# Side-chain replacements in a minibinder against a fish MHC class I-related protein

The target is a protein resembling the major histocompatibility complex class I-related gene product, from Cypriniformes, the order of carps and minnows. The sequence used may represent a single domain.

Target sequence: MNIGLGQQKHFLSYKFTADCKANTHPVFKAVCVCDGREIAQYSNEERVWIRSSLTADDWIKAPAEPPESREWFMHQLNTLSNCSDSQCSELHVLQRITGCELEKHSDGTVKSLTVFDEYGFDGEDFIVFNSDALQWIDKNPKAKETQMKWDQQTERNQLLQHYLKTCIHWISTCNNTKK

Starting minibinder, 77 residues: MTEEEKQIDEAFKRFGEIYEKIVELAKKKGKLSPSFFDKLFDKAYKLFFKQLKEGVKTGDLEGAMEEVEKELLELVK

The predicted pose of the binder on its target:
Amino acid sequence: MNIGLGQQKHFLSYKFTADCKANTHPVFKAVCVCDGREIAQYSNEERVWIRSSLTADDWIKAPAEPPESREWFMHQLNTLSNCSDSQCSELHVLQRITGCELEKHSDGTVKSLTVFDEYGFDGEDFIVFNSDALQWIDKNPKAKETQMKWDQQTERNQLLQHYLKTCIHWISTCNNTKK
Amino acid sequence: MTEEEKQIDEAFKRFGEIYEKIVELAKKKGKLSPSFFDKLFDKAYKLFFKQLKEGVKTGDLEGAMEEVEKELLELVK
């Protein structure tokens, strides 16, 4: 009867990485990837996001990028690495992936939306957000202090939950730009 | 997107711009110690949460975000 039983899964994420090491400038990189295709990147020179795969109209309608600044991300790296001003004695790396996976029924209605905000430190899982529970889950003993602190940021966690739910609109914008 | 969802998304964009500006200003003024950075982050999100809820209720998110910026500027003066 309904032969359009195929499921549509779409994935959109913002990926952040930063490193620090002695006597070098810190490196920060951030991109947005939709269904395996990079659609935006952060320009360190201009200190703005550059949306490379959007029309002007889609650019205006696109949901906000994550509001945390480059400086905030570097601050997290410095704190975890026991550095000041990104003058680390050893190489340290902080990574973040935040976004969603959208599953649709064949008629285009939403079947499920799974959201995530996850951090890695020095190549290992560090901390992840449980959006439904409004809680952070440490994945590494080094994340325990971070988990306790971030769990107390009640307002930020509620805003993060809301923000992650807007990912459905990002995916719609990404699909339009494929053409 | 509903009109409310569009307004809230615009508020998130504006908050990100405000926060980045305030952090940069604090850094230029030499006020961005690690502990102050944490305090600023926490206060910024608490203020944004409060003002977002009020702006949705009153229909004036632009005024709410102006209040966020004004209050955060006072912290870094």
């Amino acid at each position: 009867m309904n032969i359009g039983l195929g499921q549509q899964k779409h994935f959109l994420s913002y990926k952040f990485t930063a490193d620090c090491k002695a006597n070098t400038h810190p490196v920060f990189k951030a991109v947005c990837v939709c269904d395996g295709r990079e659609i935006a990147q952060y320009s360190n020179e201009e200190r703005v996001w550059i949306r490379s795969s959007l029309t002007a109209d889609d650019w205006i309608k696109a949901p906000a990028e994550p509001p945390e600044s480059r400086e905030w991300f570097m601050h997290q790296l410095n704190t975890l690495s026991n550095c000041s001003d990104s003058q680390c004695s050893e190489l340290h790396v902080l990574q973040r992936i935040t976004g969603c996976e959208l599953e649709k029924h064949s008629d285009g209605t939403v079947k499920s939306l799974t959201v995530f905000d996850e951090y890695g430190f020095d190549g290992e899982d560090f901390i992840v957000f449980n959006s439904d529970a409004l809680q952070w889950i440490d994945k590494n003993p080094k994340a325990k202090e971070t988990q306790m602190k971030w769990d107390q940021q009640t307002e930020r966690n509620q805003l993060l939950q809301h923000y992650l739910k807007t990912c459905i609109h990002w995916i719609s914008t990404c699909n339009n730009t494929k053409k | 997107m509903t009109e409310e969802e569009k307004q809230i998304d615009e508020a998130f964009k504006r908050f990100g711009e405000i926060y980045e500006k305030i952090v940069e200003l604090a850094k230029k003024k030499g006020k961005l110690s690690p502990s102050f950075f944490d305090k600023l982050f926490d206060k910024a999100y608490k203020l944004f949460f409060k003002q977002l809820k009020e702006g949705v209720k009153t229909g004036d998110l632009e005024g709410a975000m102006e209040e966020v910026e004004k209050e955060l500027l006072e912290l870094v003066k």

The site spans two largely helical stretches of the target, from Trp59 to His75 and from Lys149 to His169, together with the strand residues Tyr42, Arg47 and Arg51. The binder meets it with its first two helices. All structures and effects described here are computational predictions, not measurements, and real binding may differ. Each variant is built on and compared with the reference, the best design up to that point, which is initially the starting sequence.

## E20Y

The E20Y variant is predicted to lose much of its affinity for the target. In the reference, Glu20 on the binder's first helix forms a salt bridge with target Arg47. Tyrosine is bulkier and uncharged, and the variant has no reliable placement on the target. The lost charge pairing is a plausible cause.

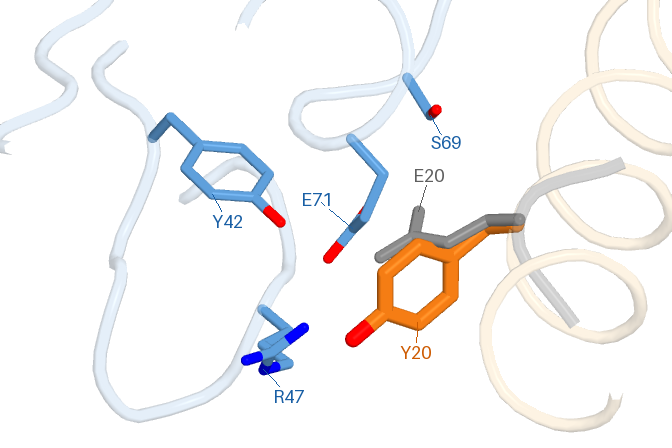
E20Y near target Tyr42, Arg47 and Glu71, with the old side chain in gray, the new in orange and target residues in blue. Dashes in these pictures mark polar contacts in a single prediction; the text counts only contacts that most of the models share.

## F37Y

When F37Y enters the binder, predicted affinity falls sharply. Phe37, on the second helix, lies against target Glu71, Trp72 and His75. Tyrosine adds only a hydroxyl, yet no dependable complex emerges, which suggests that this spot has little room for a longer side chain.

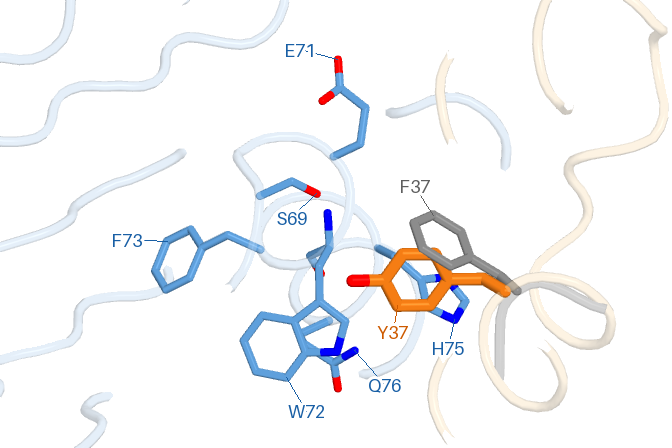
F37Y, overlaid on the reference pose, beside target Glu71, Trp72 and His75.

## K13R/F37L/E71Q

For K13R/F37L/E71Q, the prediction is a large regression from the reference. Binder Lys13 originally hydrogen-bonds to the backbone of target Ala62 and rests on Ala64. Arginine keeps its charge, while leucine removes the ring at binder position 37. The binder's own Glu71, on the third helix, has no steady target contact to lose. The variant's pose is uncertain, and no single replacement can be blamed.

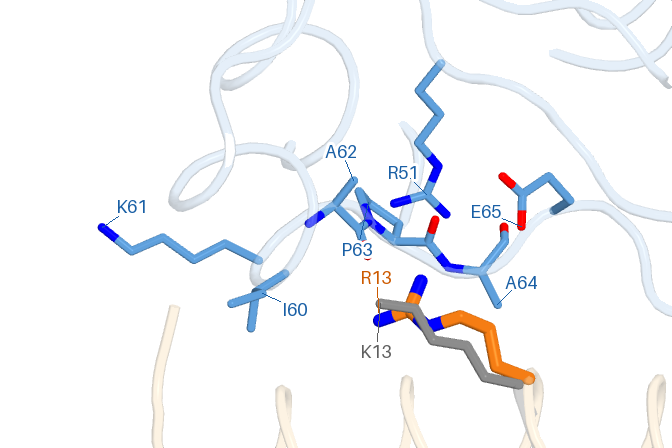
K13R, overlaid on the reference pose, near target Arg51, Ala62 and Ala64.

## E5D/E20L/F49G

The modelled grip of E5D/E20L/F49G on the target loosens greatly. Binder Glu5 only grazes target His169, but leucine at position 20 cannot pair with Arg47, and glycine removes the Phe49 ring that covers target Glu155, Gln158 and Leu159. Glycine also tends to destabilize helices. Any of these may contribute to the absence of a settled pose.

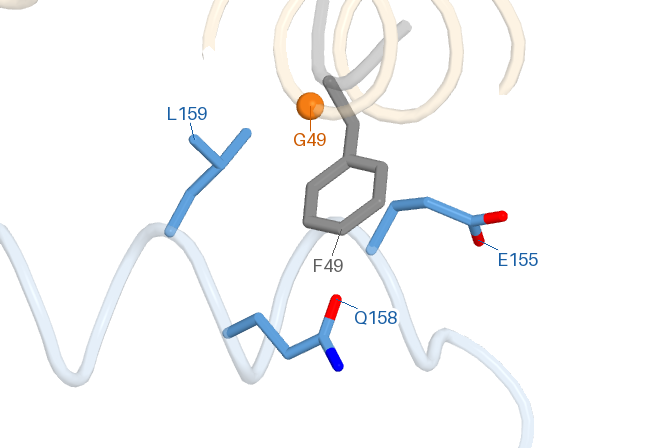
F49G beside target Glu155, Gln158 and Leu159.

## F41L

With F41L, predicted binding weakens markedly. Phe41, on the binder's second helix, sits among target Glu68, Trp72 and Arg156, touching both stretches of the site. Leucine is hydrophobic too, yet the variant cannot be placed with confidence. A broad aromatic face seems necessary between the tryptophan and arginine.

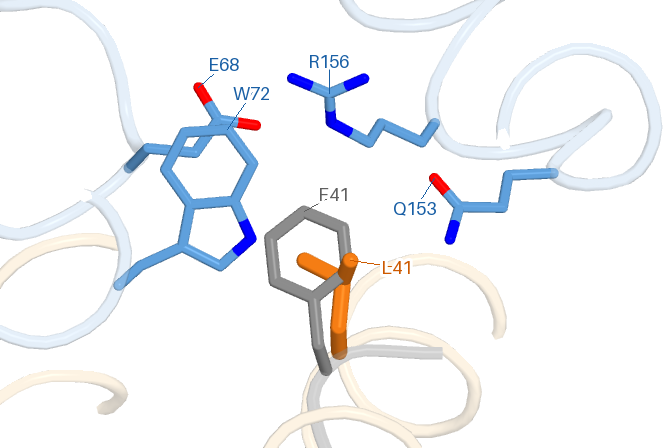
F41L among target Glu68, Trp72, Gln153 and Arg156.

## K13Y

The K13Y variant is expected to lose affinity, though less severely than the preceding variants. A rigid, neutral ring replaces the flexible lysine that reaches the backbone of target Ala62. No trustworthy pose results, perhaps because tyrosine cannot offer that backbone a hydrogen bond from the same position.

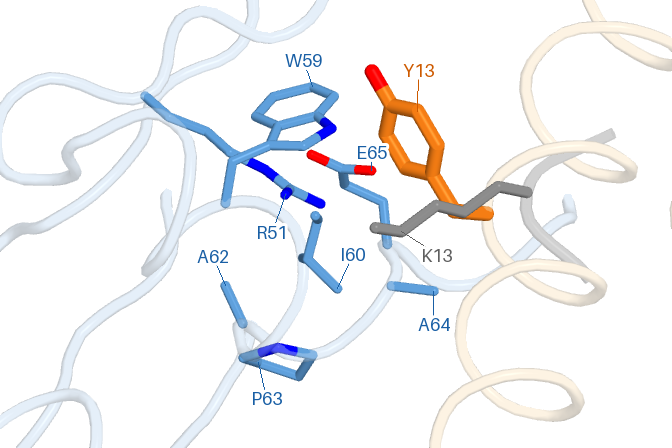
K13Y near target Ile60, Ala62 and Ala64.

## D38Q/K46N

Putting D38Q/K46N into the binder lowers predicted affinity steeply. On the second helix, Asp38 hydrogen-bonds to target His75 and forms a salt bridge with Lys149, while Lys46 lies against target Glu155. Both replacements remove a charge that complements the nearby target surface. The complex is left ill-defined, and the two effects cannot be separated.

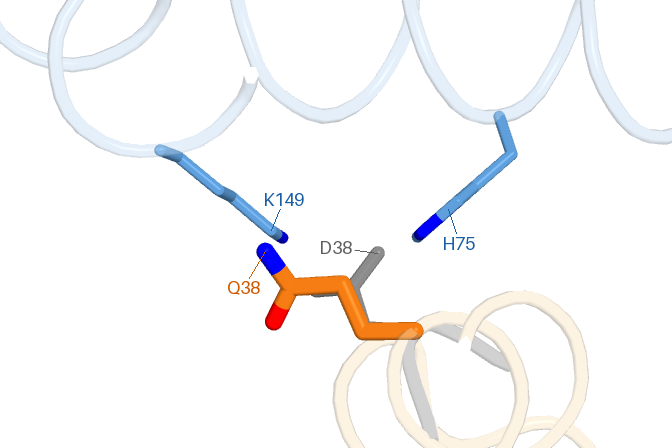
D38Q, overlaid on the reference pose, with target His75 and Lys149.

## D38E

D38E is a computed regression from the reference, milder than the previous pair. Glutamate retains the negative charge but carries it one methylene farther out, and the variant still lacks a convincing pose. Charge alone therefore appears insufficient: the short reach of aspartate may matter beside target His75 and Lys149.

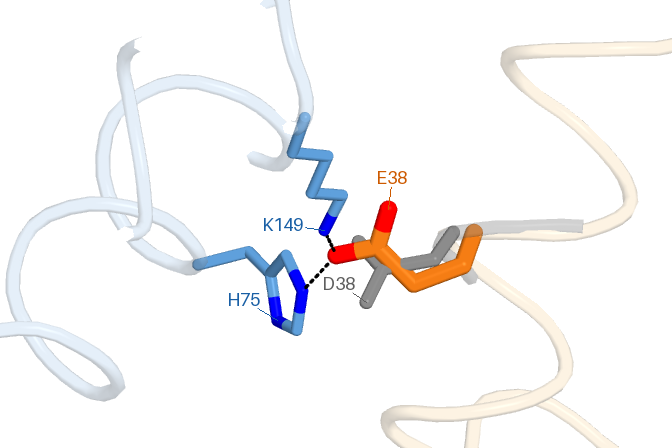
D38E with target His75 and Lys149.

## K13L/V23R/P34H

The predicted hold of K13L/V23R/P34H on the target slackens considerably. Leucine's side chain cannot donate the hydrogen bond from binder position 13 to target Ala62. A long arginine replaces the compact Val23 against target Glu71, and histidine replaces Pro34, which only brushes target His75. Without a clear pose, the loss cannot be apportioned.

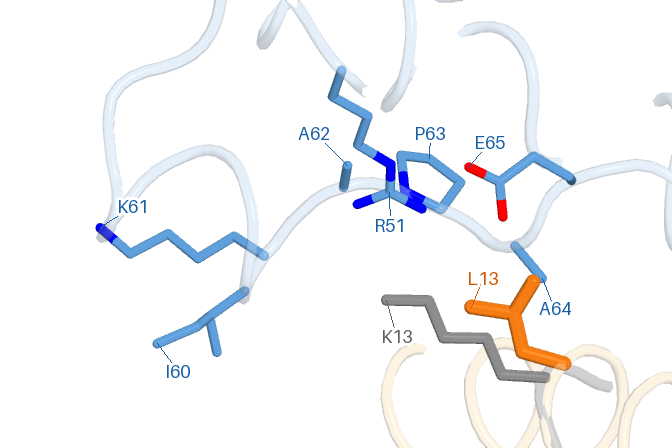
K13L, overlaid on the reference pose, near target Ile60, Ala62 and Ala64.

## M1Y/F15Y/F37Y

With M1Y/F15Y/F37Y, modelled binding becomes far weaker. In the reference, binder Met1 touches target His169 and Phe15 rests on target Pro67. The variant has no well-determined position on the target. Since F37Y alone produces a large loss, the result says little about the other two tyrosines.

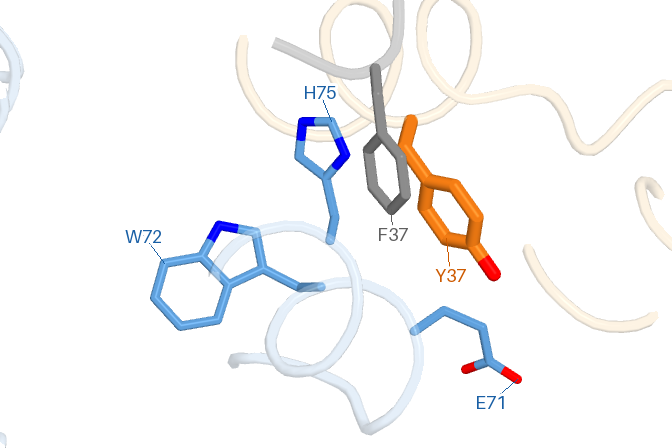
F37Y beside target Glu71, Trp72 and His75.

## S33N/Y45F

The S33N/Y45F variant is predicted to suffer a large loss of affinity. Ser33 lies in a binder loop without steady target contact. Tyr45, on the second helix, lies against target Arg156 and Leu159 and hydrogen-bonds to Glu68, a bond that phenylalanine's ring cannot make. No reliable complex is obtained, but either replacement could be responsible, since a loop residue can influence the binder's own shape.

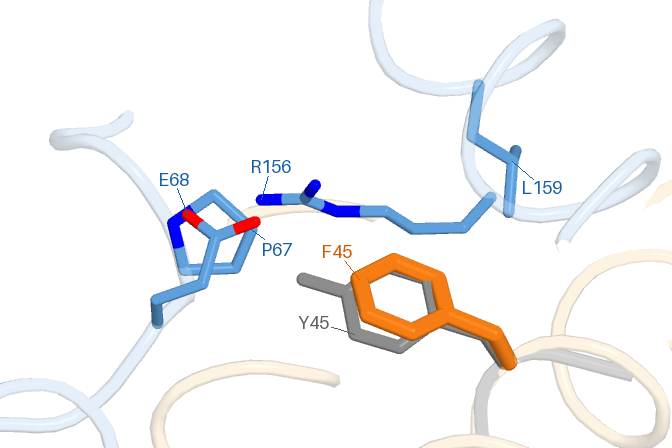
Y45F, overlaid on the reference pose, among target Pro67, Glu68, Arg156 and Leu159.

## M1W/F12V

When M1W/F12V is introduced, predicted affinity stays about level. Binder Trp1 keeps the contact with target His169 and adds Pro63. Phe12, on the first helix, touches target Leu159, His162 and Tyr163, whereas Val12 keeps Leu159 and meets Ala64 and Pro67 instead. Binder Phe49 also loses contact with Leu159. Gains and losses may cancel, and the starting design remains the reference.

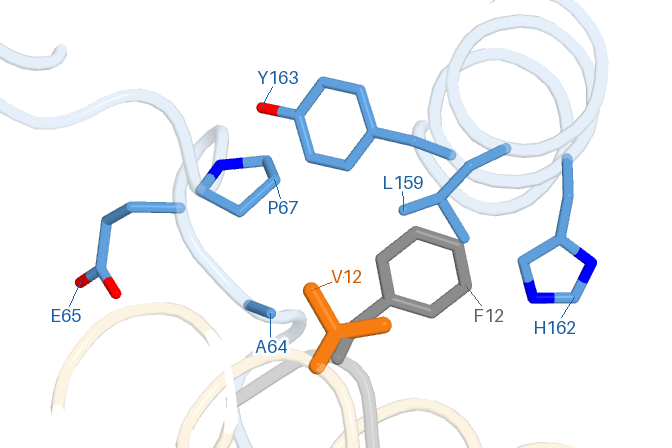
F12V among target Ala64, Pro67, Leu159, His162 and Tyr163.

## F49Y

F49Y is a predicted improvement on the reference. Near the end of the binder's second helix, tyrosine preserves the ring's packing against target Glu155, Gln158 and Leu159 and adds a hydrogen bond to Gln158. That bond probably explains the gain, because this partly polar patch offers the hydroxyl a partner. The variant becomes the reference.

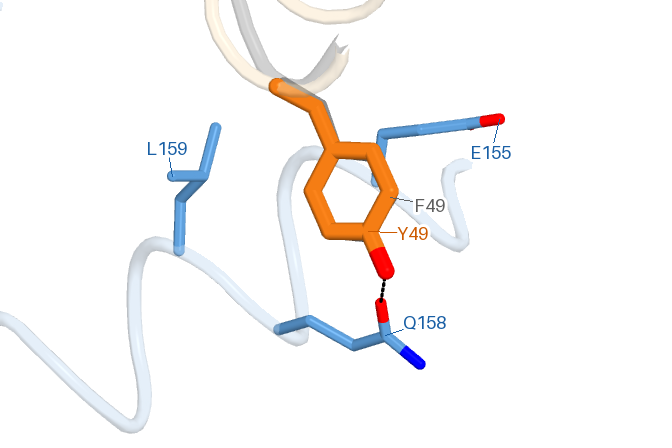
F49Y beside target Glu155, Gln158 and Leu159.

## F37H/Y45F

The computed grip of F37H/Y45F on the target tightens. The smaller His37 keeps target Glu71 and His75 but no longer touches Trp72. Phe45 stays against target Pro67 and Arg156, loses Leu159, and packs against Glu68 where tyrosine made a hydrogen bond. Elsewhere, binder Lys27 gains a salt bridge with target Glu71, and Lys13 regains its bond to the Ala62 backbone.

A slight reseating of the binder may account for the gain, though neither replacement is tested alone. In contrast to S33N/Y45F, this variant shows that the hydroxyl at position 45 is dispensable in at least one setting. Both replacements join F49Y in the reference.

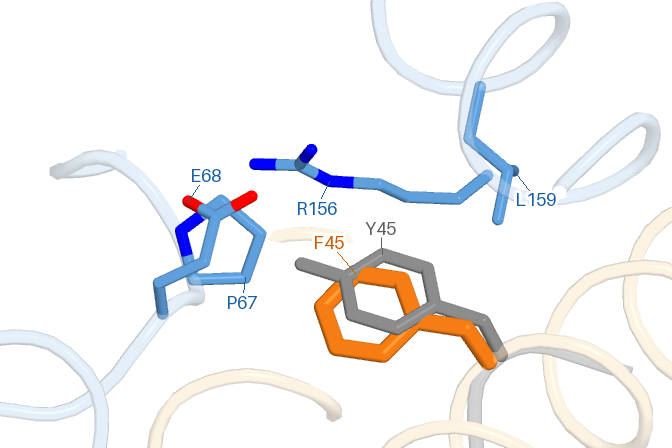
Y45F among target Pro67, Glu68, Arg156 and Leu159.

## D9A/K13R/H37L

With D9A/K13R/H37L, predicted binding improves, and all three replacements are carried forward. Ala9 gives up the contact of binder Asp9 with target Trp170. Arg13 retains the Ala62 backbone bond and the packing on Ala64, but loses a bond to the Ile60 backbone and approaches the like-charged target Arg51. Leu37 touches target Glu71 and His75, as histidine does.

Binder Asp38 now also packs against His75, while Met1 leaves Trp170. Binder Lys27 loses its salt bridge and nears target Arg70, and Glu24 moves away from the like-charged target Glu71. These mixed changes do not clearly explain the gain. Arg13 and Leu37 also occur in the much weaker K13R/F37L/E71Q, so their effect may depend on the surrounding sequence, or E71Q may have caused that loss.

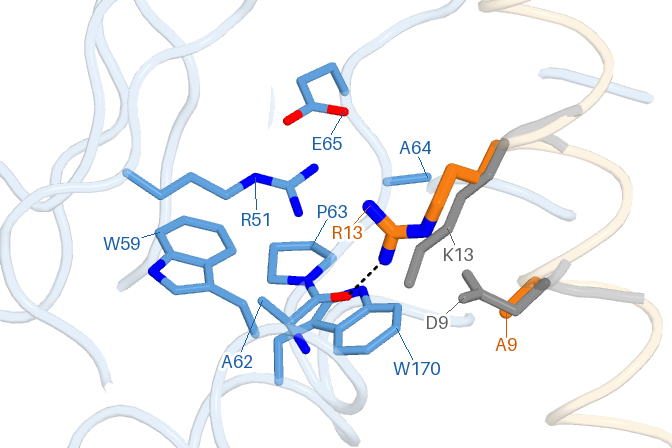
K13R and D9A near target Arg51, Ala62, Ala64 and Trp170.

## The final design

The best design overall carries D9A/K13R/F37L/Y45F/F49Y relative to the start. It is predicted to bind far better, and its interface is modelled with confidence.

Final sequence: MTEEEKQIAEAFRRFGEIYEKIVELAKKKGKLSPSFLDKLFDKAFKLFYKQLKEGVKTGDLEGAMEEVEKELLELVK

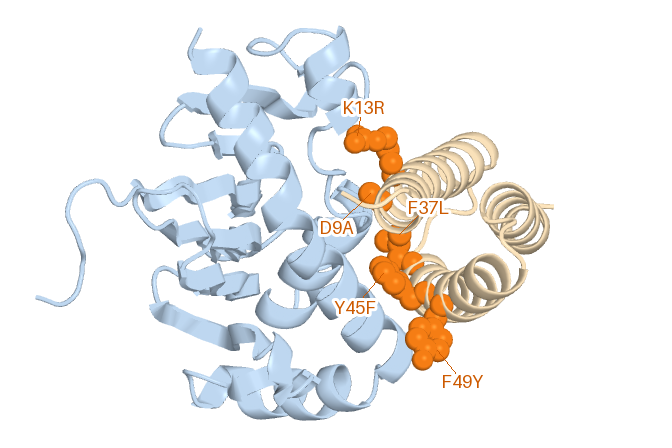
The final complex, with the target in pale blue, the binder in pale orange and side chains that differ from the start as orange spheres.

## What the target wants from a binder

The predictions favor an aromatic core on the binder's second helix: Phe41 against target Trp72 and Arg156, a ring at position 45 over Pro67 and Glu68, and Tyr49 hydrogen-bonded to Gln158. Binder Phe12 and Phe48 also cover target Leu159, although valine at 12 is tolerated alongside Trp1. Position 37 accepts phenylalanine, or histidine or leucine in the later designs, against target Glu71 and His75.

Around this core, the predictions favor Glu20 paired with target Arg47, the short Asp38 beside His75, and lysine or arginine at 13 reaching the Ala62 backbone. They disfavor tyrosine at binder positions 13, 20 and 37, leucine at 41 and glutamate at 38. Even a chemically conservative replacement can be costly at this site, and an added hydroxyl appears most useful where the target has both room and a partner for it.